# Shaping a minibinder against a CdiI immunity protein

The target was a CdiI immunity protein domain-containing protein, possibly just one domain of it.

Target sequence: MPVQKYKKYYTLMFDQNKELFDHFAKIHHGYQADPSAWSDQFHQVGQDIKDVMRDWERRLCSGTERGHYAQYSSKLAEKFWLEIKQEFPLIDEVGLIKKQLAHSRLLKK

Starting design: GPPRKPVLAELPNGEFIVERFPASATDDEIEEMIAEEYGVSPDDVIIYGRWPPNATLEQIYEDLKAVYGDDPDIDLPKIKELVKEAMNQ

Predicted complex (target, then binder):
């Protein structure tokens, strides 16, 4: 069924990275129910997930810098992230470490 | 009449259109006009380009190729036909 480009790219991203996204879906669900128990996995795997998502956003919006007037509106990327947030509503929390017992292993510096 | 600019947009069904709108129209206004014409939500209309009223076909075609020429999901030949039709109206 023909769909808008941002939906197609979301589906391709998920299908081409299915094992990683299925794994994160379980972690995301656990984090929603018990953040402190799942925090380490959420932020570690979540970082990998966000890297994939940003790469696909870049592919979705590719070429804009080469044009003078052929440019998508910001709506294209916005709808792509809205699709993501339907499945992963807490995705923006990845990388935001709340005030908890801090372990130096979370900071690779 | 007031100058008009060609606009490339994607409809919710994945089809592309090229139509001319008042040069002074904002993207929001254009989305609303397209939505009314096609019976869709303005929130589901996505603009992929807008050119000044004085742009030539060659300038539009070069711009489309530069941005969308490598995109397998963009039927560039079809869009070029739509641009030509819009500019002849």
């Amino acid at each position: 069924m023909p769909v808008q480009k941002y939906k197609k790219y979301y589906t391709l991203m998920f299908d081409q990275n299915k094992e990683l996204f299925d794994h994160f879906a379980k972690i995301h669900h656990g984090y929603q129910a018990d953040p402190s128990a799942w925090s380490d996995q959420f932020h570690q795997v979540g970082q990998d997930i966000k890297d994939v998502m940003r790469d696909w956003e870049r592919r979705l919006c590719s070429g804009t810098e080469r044009g003078h007037y052929a440019q998508y509106s910001s709506k294209l990327a916005e709808k792509f992230w809205l699709e993501i947030k339907q499945e992963f509503p807490l995705i923006d929390e990845v990388g935001l470490i709340k005030k908890q017992l801090a372990h130096s292993r979370l900071l690779k510096k | 009449g007031p100058p008009r600019k060609p606009v490339l947009a994607e409809l919710p069904n994945g089809e592309f259109i090229v139509e001319r709108f008042p040069a002074s129209a904002t993207d929001d206004e254009i989305e609303e006009m397209i939505a009314e014409e096609y019976g869709v939500s303005p929130d589901d209309v996505i603009i992929y380009g807008r050119w000044p009223p004085n742009a030539t076909l060659e300038q539009i075609y070069e711009d489309l190729k530069a941005v969308y020429g490598d995109d397998p999901d963009i039927d560039l030949p079809k869009i070029k036909e739509l641009v030509k039709e819009a500019m002849n109206q």

The 89-residue binder laid its third strand along a target loop, pairing backbones with the target's Tyr69, Gln71 and Ser73. The binder's Ile46 rested against target helices, its second helix covered the loop's earlier part, and its acidic residues met the target's Lys5, Lys8, Lys75 and Lys79. Every structure and binding outcome here was predicted by computer, and none was measured.

## E10W, E31N and G49S

Binder Glu10 touched the target's Gln4 and Lys5, Glu31 formed a salt bridge with Lys75, and Gly49 grazed the loop. This variant was predicted to bind far more weakly than the starting design, which was kept. No reliable pose emerged; removing two acids near lysines may have contributed.

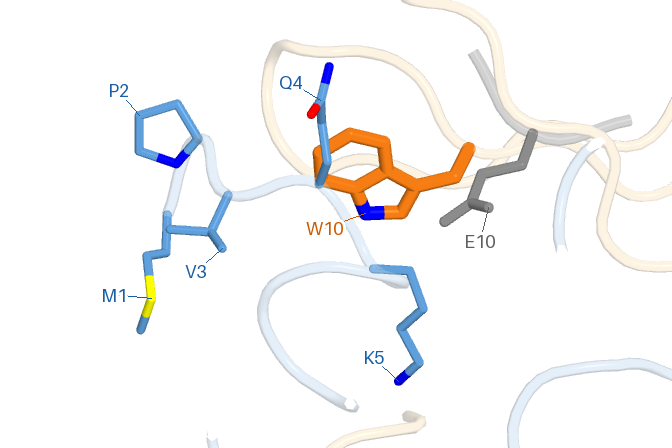
E10W beside target Gln4 and Lys5, with the old side chain gray, the new one orange and target residues blue. The close-ups each come from a single predicted structure, whose polar contacts are dashed; the text follows the consensus of the predictions, so the two can differ.

## Y48N

Binder Tyr48 paired its backbone with the target's Gln71. Per the model, Y48N probably impaired recognition severely, and it was dropped. The binder could not be placed with confidence. A backbone contact alone does not explain this, but the large ring may have supported the strand's position.

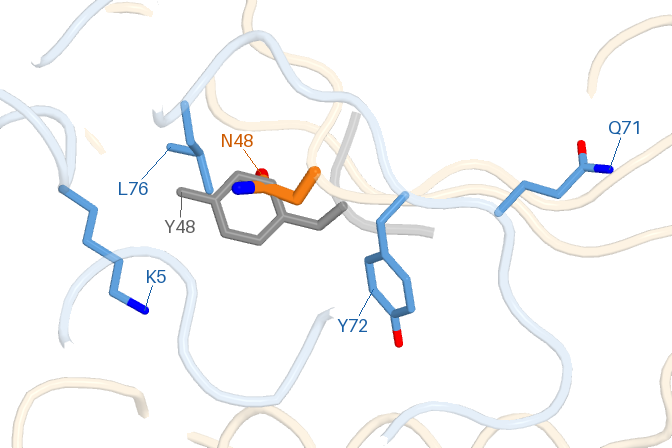
Y48N near target Gln71, Tyr72 and Leu76.

## R50Y

Binder Arg50 paired its backbone with the target's Tyr69. Computed binding was stronger than the starting design's, making this the best design so far. Tyr50 paired with and packed against Gln71 instead, suggesting that the strand had slid along the loop. Binder Asp27 and Asp28 reached Ser73 and Lys75, although some other bonds to Lys75 and Lys79 disappeared. Tyrosine probably suited the strand and shed a positive charge facing a lysine-rich surface.

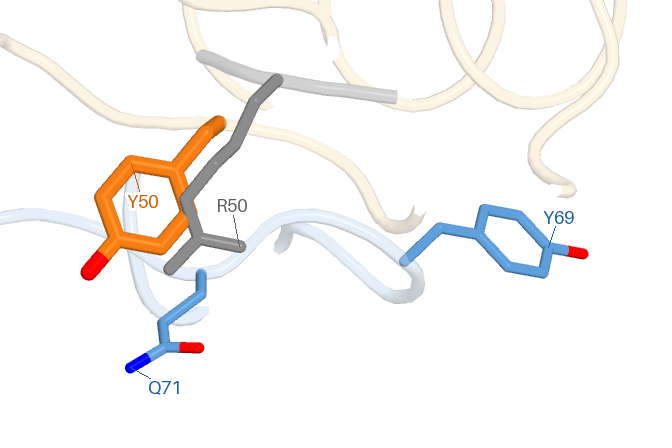
R50Y with target Tyr69 and Gln71.

## E31D

Binder Glu31 packed against the target's Lys75 and formed a salt bridge with it. With E31D, the binder was expected to bind about as before, so the substitution was not kept. The shorter acid held the bridge without the packing. Binder Asp28 lost its own bridge while the third strand gained contacts, perhaps an even trade.

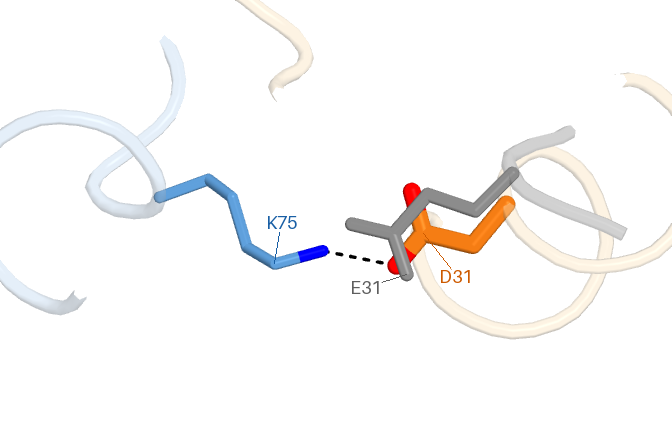
E31D with target Lys75.

## I46D, G49I and V67L

Binder Ile46 packed against the target's Tyr6, Leu76 and Lys79, Gly49 skimmed the loop, and Val67 touched Gly63, Thr64 and Tyr72. Together the substitutions greatly weakened the predicted interaction and were discarded. No dependable pose remained. Burying a charge and crowding the loop were both plausible causes.

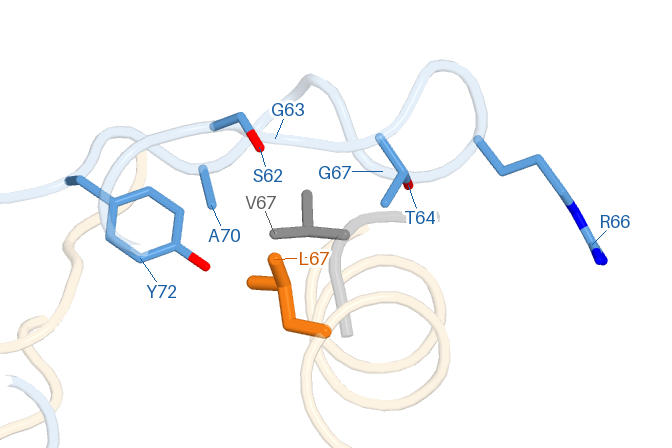
V67L near target Gly63, Thr64 and Tyr72.

## N13D, E31D and I47E

Binder Asn13 brushed the target's Pro2, Glu31 bridged to Lys75, and Ile47 packed on Ser73. The variant was predicted to bind more strongly and became the best design so far. Glu47 packed against both Ser73 and Lys75, Asp31 kept the bridge, and Asp13 stayed peripheral. The backbones of binder Pro42 and Val45 bonded to Lys75, while Asp27 and Asp28 let go. Since E31D alone had been neutral, the added negative charge may have mattered more.

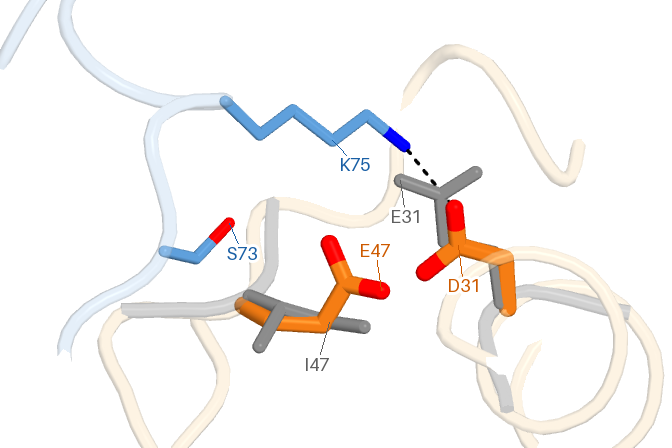
I47E and E31D with target Ser73 and Lys75.

## I46D

Binder Ile46 sat among the target's Tyr6, Lys75, Leu76 and Lys79. In the model, I46D badly impaired recognition, and isoleucine stayed. Asp46 gained a salt bridge to Lys79 and a hydrogen bond to Gln4, but lost Leu76 and Lys75, and nearby backbone bonds broke. Lysine stems are nonpolar, so this site apparently needed hydrophobic packing despite the surrounding charges.

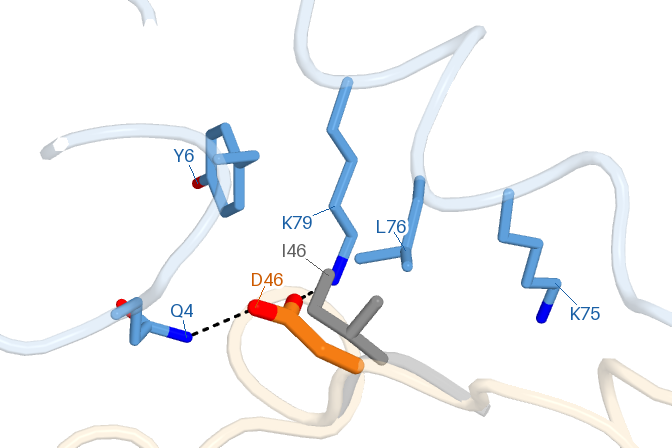
I46D among target Gln4, Tyr6, Lys75, Leu76 and Lys79.

## G49A and E81K

Binder Gly49 lay lightly against the target's Gln71, Tyr72 and Ser73, while Glu81 made no lasting target contact. Modelled binding was stronger than that of the best design so far, and both substitutions were carried forward. Ala49 packed on Tyr72, binder Tyr50 added packing on Ser73, and Lys81 remained outside the interface. The new methyl group may have filled a gap and steadied the strand, though its effect was not isolated.

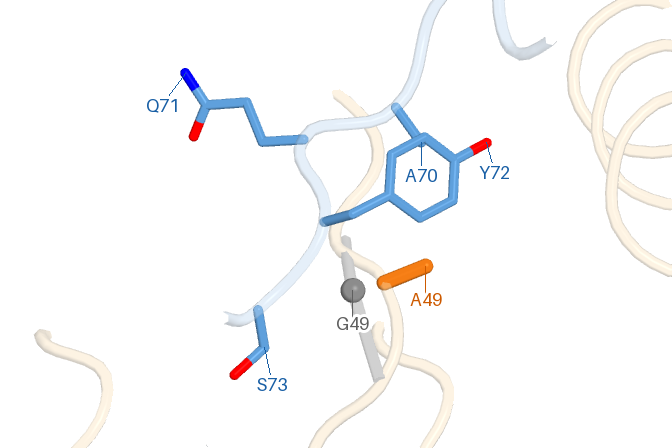
G49A beside target Ala70, Gln71, Tyr72 and Ser73.

## K5D

The binder's own Lys5, in its first strand, had no persistent contact with the target. With K5D, the binder was expected to bind far more loosely, so lysine was retained. No trustworthy pose was found. Interface contacts offered no explanation; the charge reversal may have disturbed an already acidic fold.

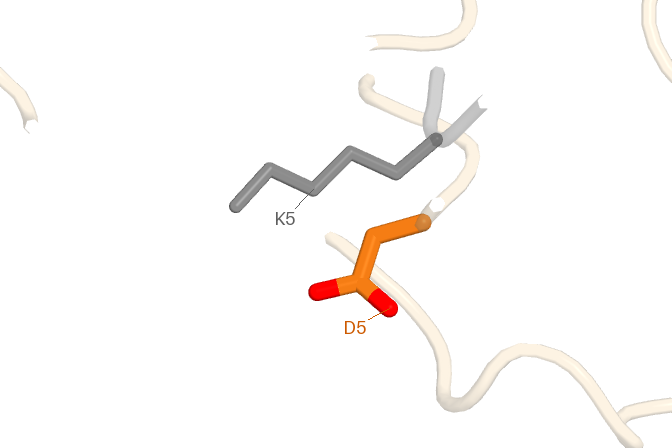
K5D, with no target residue close enough to be drawn.

## D43Q, E47D and A49R

Binder Asp43 bridged to the target's Lys79, Glu47 bonded through its backbone to Ser73, and Ala49 packed on Tyr72. These substitutions sharply weakened the predicted interaction and were set aside. Both Gln43 and Asp47 kept their backbone bonds, but the Lys79 bridge vanished. Arg49 reached Thr64 and Ala70, and neither it nor binder Val67 packed on Tyr72, suggesting that arginine was too large there.

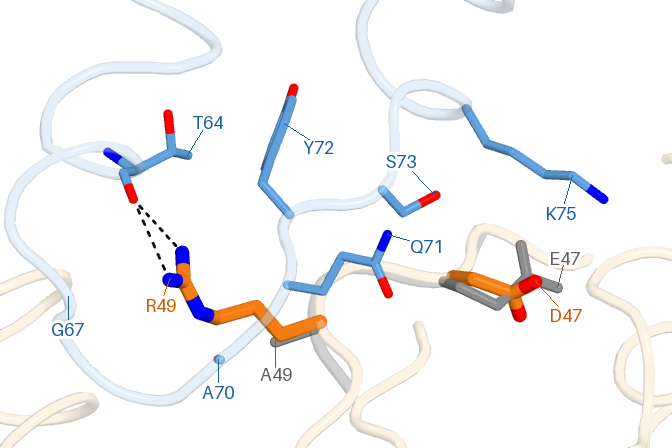
A49R and E47D near target Thr64, Ala70, Tyr72 and Ser73.

## D44T, E47S and A66E

The backbones of binder Asp44, Glu47 and Ala66 bonded to the target's Gln4, Ser73 and Arg66, respectively. The variant was predicted to bind much more weakly and was not kept. The binder shifted, losing all three bonds, and Glu66 ended up against Met1. That rearrangement obscured which substitution was responsible.

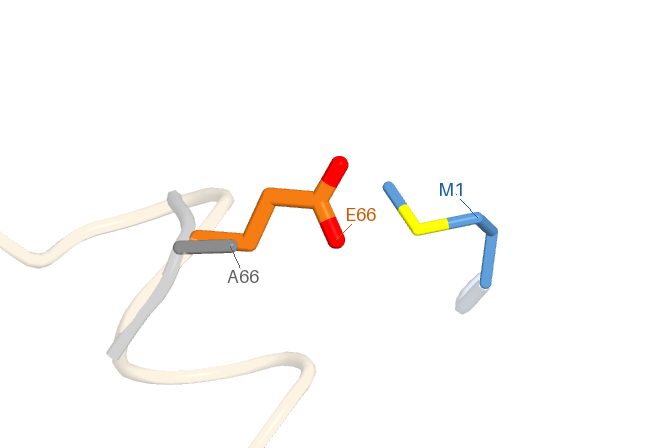
A66E near target Met1, with the old binder laid onto the new pose.

## L11M, Y48V and D73T

Binder Leu11 bonded to the target's Gln4, and Tyr48 paired with Ser73 and packed on Leu76. Binder Asp73 touched Lys5, bridged to Lys8 and hydrogen-bonded to Tyr9. Per the model, recognition suffered greatly, and the variant was dropped. The pose moved: Met11 kept its bond, but Val48 lay against Tyr69 and Tyr72, and Thr73 merely packed on Tyr9. Losing both a ring and a salt bridge probably loosened the original placement.

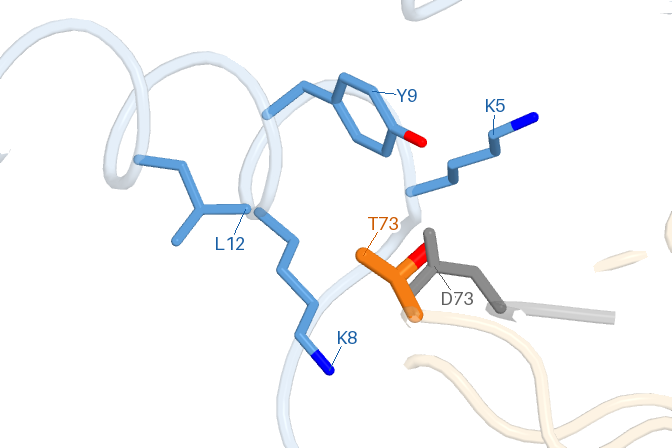
D73T with target Lys5, Lys8, Tyr9 and Leu12.

## P12A and I46T

Binder Pro12 just reached the target's Gln4, while Ile46 occupied the Tyr6 and Leu76 patch. Computed binding was far weaker than that of the best design so far, which stood. No convincing pose formed. Threonine's smaller, more polar side chain fitted the lesson of I46D, although losing proline's rigidity could also have hurt.

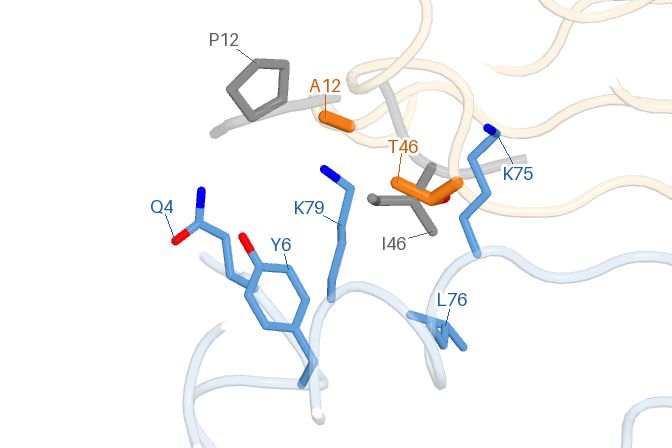
I46T and P12A near target Gln4, Tyr6, Lys75, Leu76 and Lys79.

## E10Q, D13N and E62A

Binder Glu10 contacted the target's Gln4 and Lys5, Asp13 grazed Pro2 and Val3, and Glu62 hydrogen-bonded to His68. The altered binder was expected to bind much more loosely and was discarded. Gln10 and Asn13 preserved their contacts, but Ala62 lost His68 and binder Asp73 stopped packing on Lys5. These modest changes suggested that the missing negative charge also mattered.

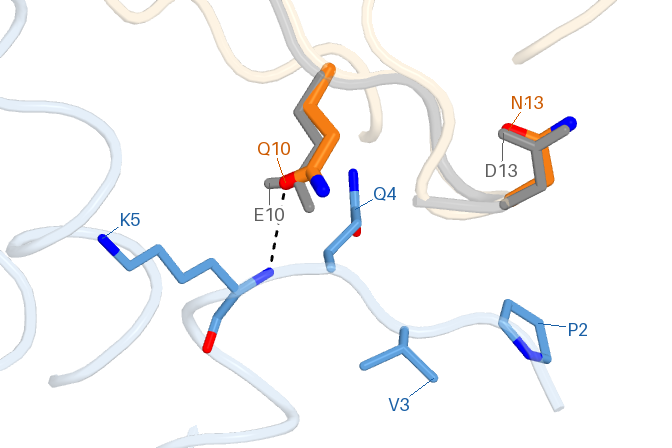
E10Q and D13N beside target Pro2, Val3, Gln4 and Lys5.

## D13F, G14H and D43Y

Binder Asp13 and Gly14 skirted the target's N-terminal residues, and Asp43 bridged to Lys79. The substitutions severely weakened the predicted interaction and were not adopted. The model gave no reliable placement. Bulky rings had replaced two acids and a flexible glycine, possibly costing both attraction and fit.

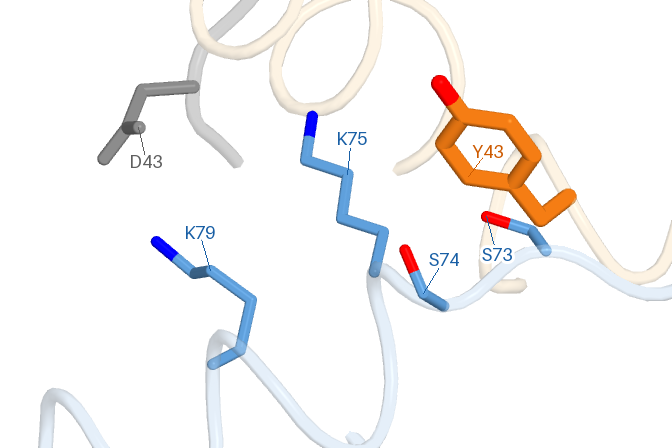
D43Y near target Lys75 and Lys79, with the variant laid onto the earlier design's pose.

## E47I and Y48V

Binder Glu47 and Tyr48 both made backbone bonds to the target's Ser73, and Tyr48 also packed on Leu76. Predicted binding was far weaker, so neither substitution was kept. The backbone bonds survived, but Val48 did not reach Leu76, and binder Tyr50 lost its packing on Ser73. Strand pairing seemed insufficient without the ring, the acid or both.

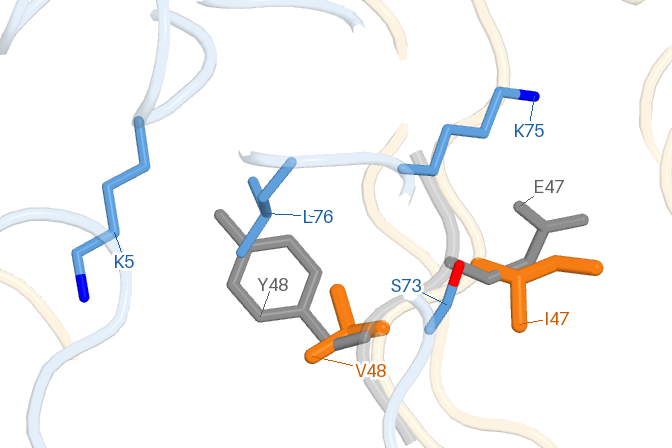
Y48V and E47I with target Ser73, Lys75 and Leu76.

## E10L, E62D and Y68Q

Binder Glu10 met the target's Gln4 and Lys5, Glu62 bonded to His68, and Tyr68 brushed Tyr72. In the model, this variant greatly impaired recognition and was dropped. No credible pose remained, leaving the cause uncertain; the substitutions may have removed polar contacts or disturbed the second helix.

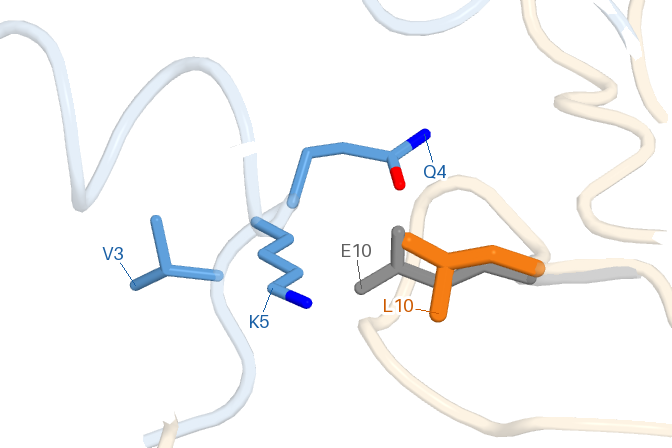
E10L near target Val3, Gln4 and Lys5.

## What this target wants

The best design overall carried N13D, E31D, I47E, G49A, R50Y and E81K. It had a confidently modelled interface and was predicted to bind far better than the start.

Final design: GPPRKPVLAELPDGEFIVERFPASATDDEIDEMIAEEYGVSPDDVIEYAYWPPNATLEQIYEDLKAVYGDDPDIDLPKIKKLVKEAMNQ

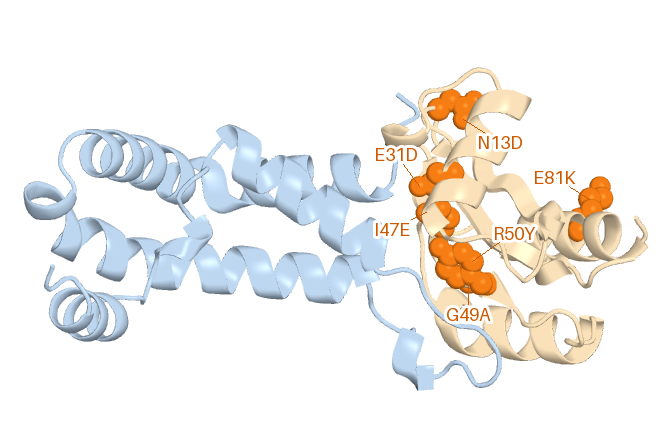
The final complex, with the target pale blue, the binder pale orange and side chains that differ from the start as orange spheres.

The predictions favored a binder strand paired with the target's Gln71 and Ser73, carrying hydrophobic Ile46 against Tyr6 and Leu76, aromatic Tyr48 and Tyr50, and small Ala49 against Tyr72. Alongside it, the binder's Asp63, Ala66 and Val67 held the loop's earlier part.

They also favored acids around this core: binder position 31 (either acid) facing the target's Lys75, Asp43 facing Lys79, Asp71 facing Lys5 and Asp73 facing Lys8. Glu10, Asp13, Glu47 and Glu62 appeared worth keeping, though the evidence came from combined substitutions.

The predictions argued against polar residues at binder position 46, smaller ones at 48, bulky ones at 49 and stripping acids from the rim. Nor was negative charge welcome everywhere, since aspartate fared poorly both at 46 and in place of the binder's own Lys5.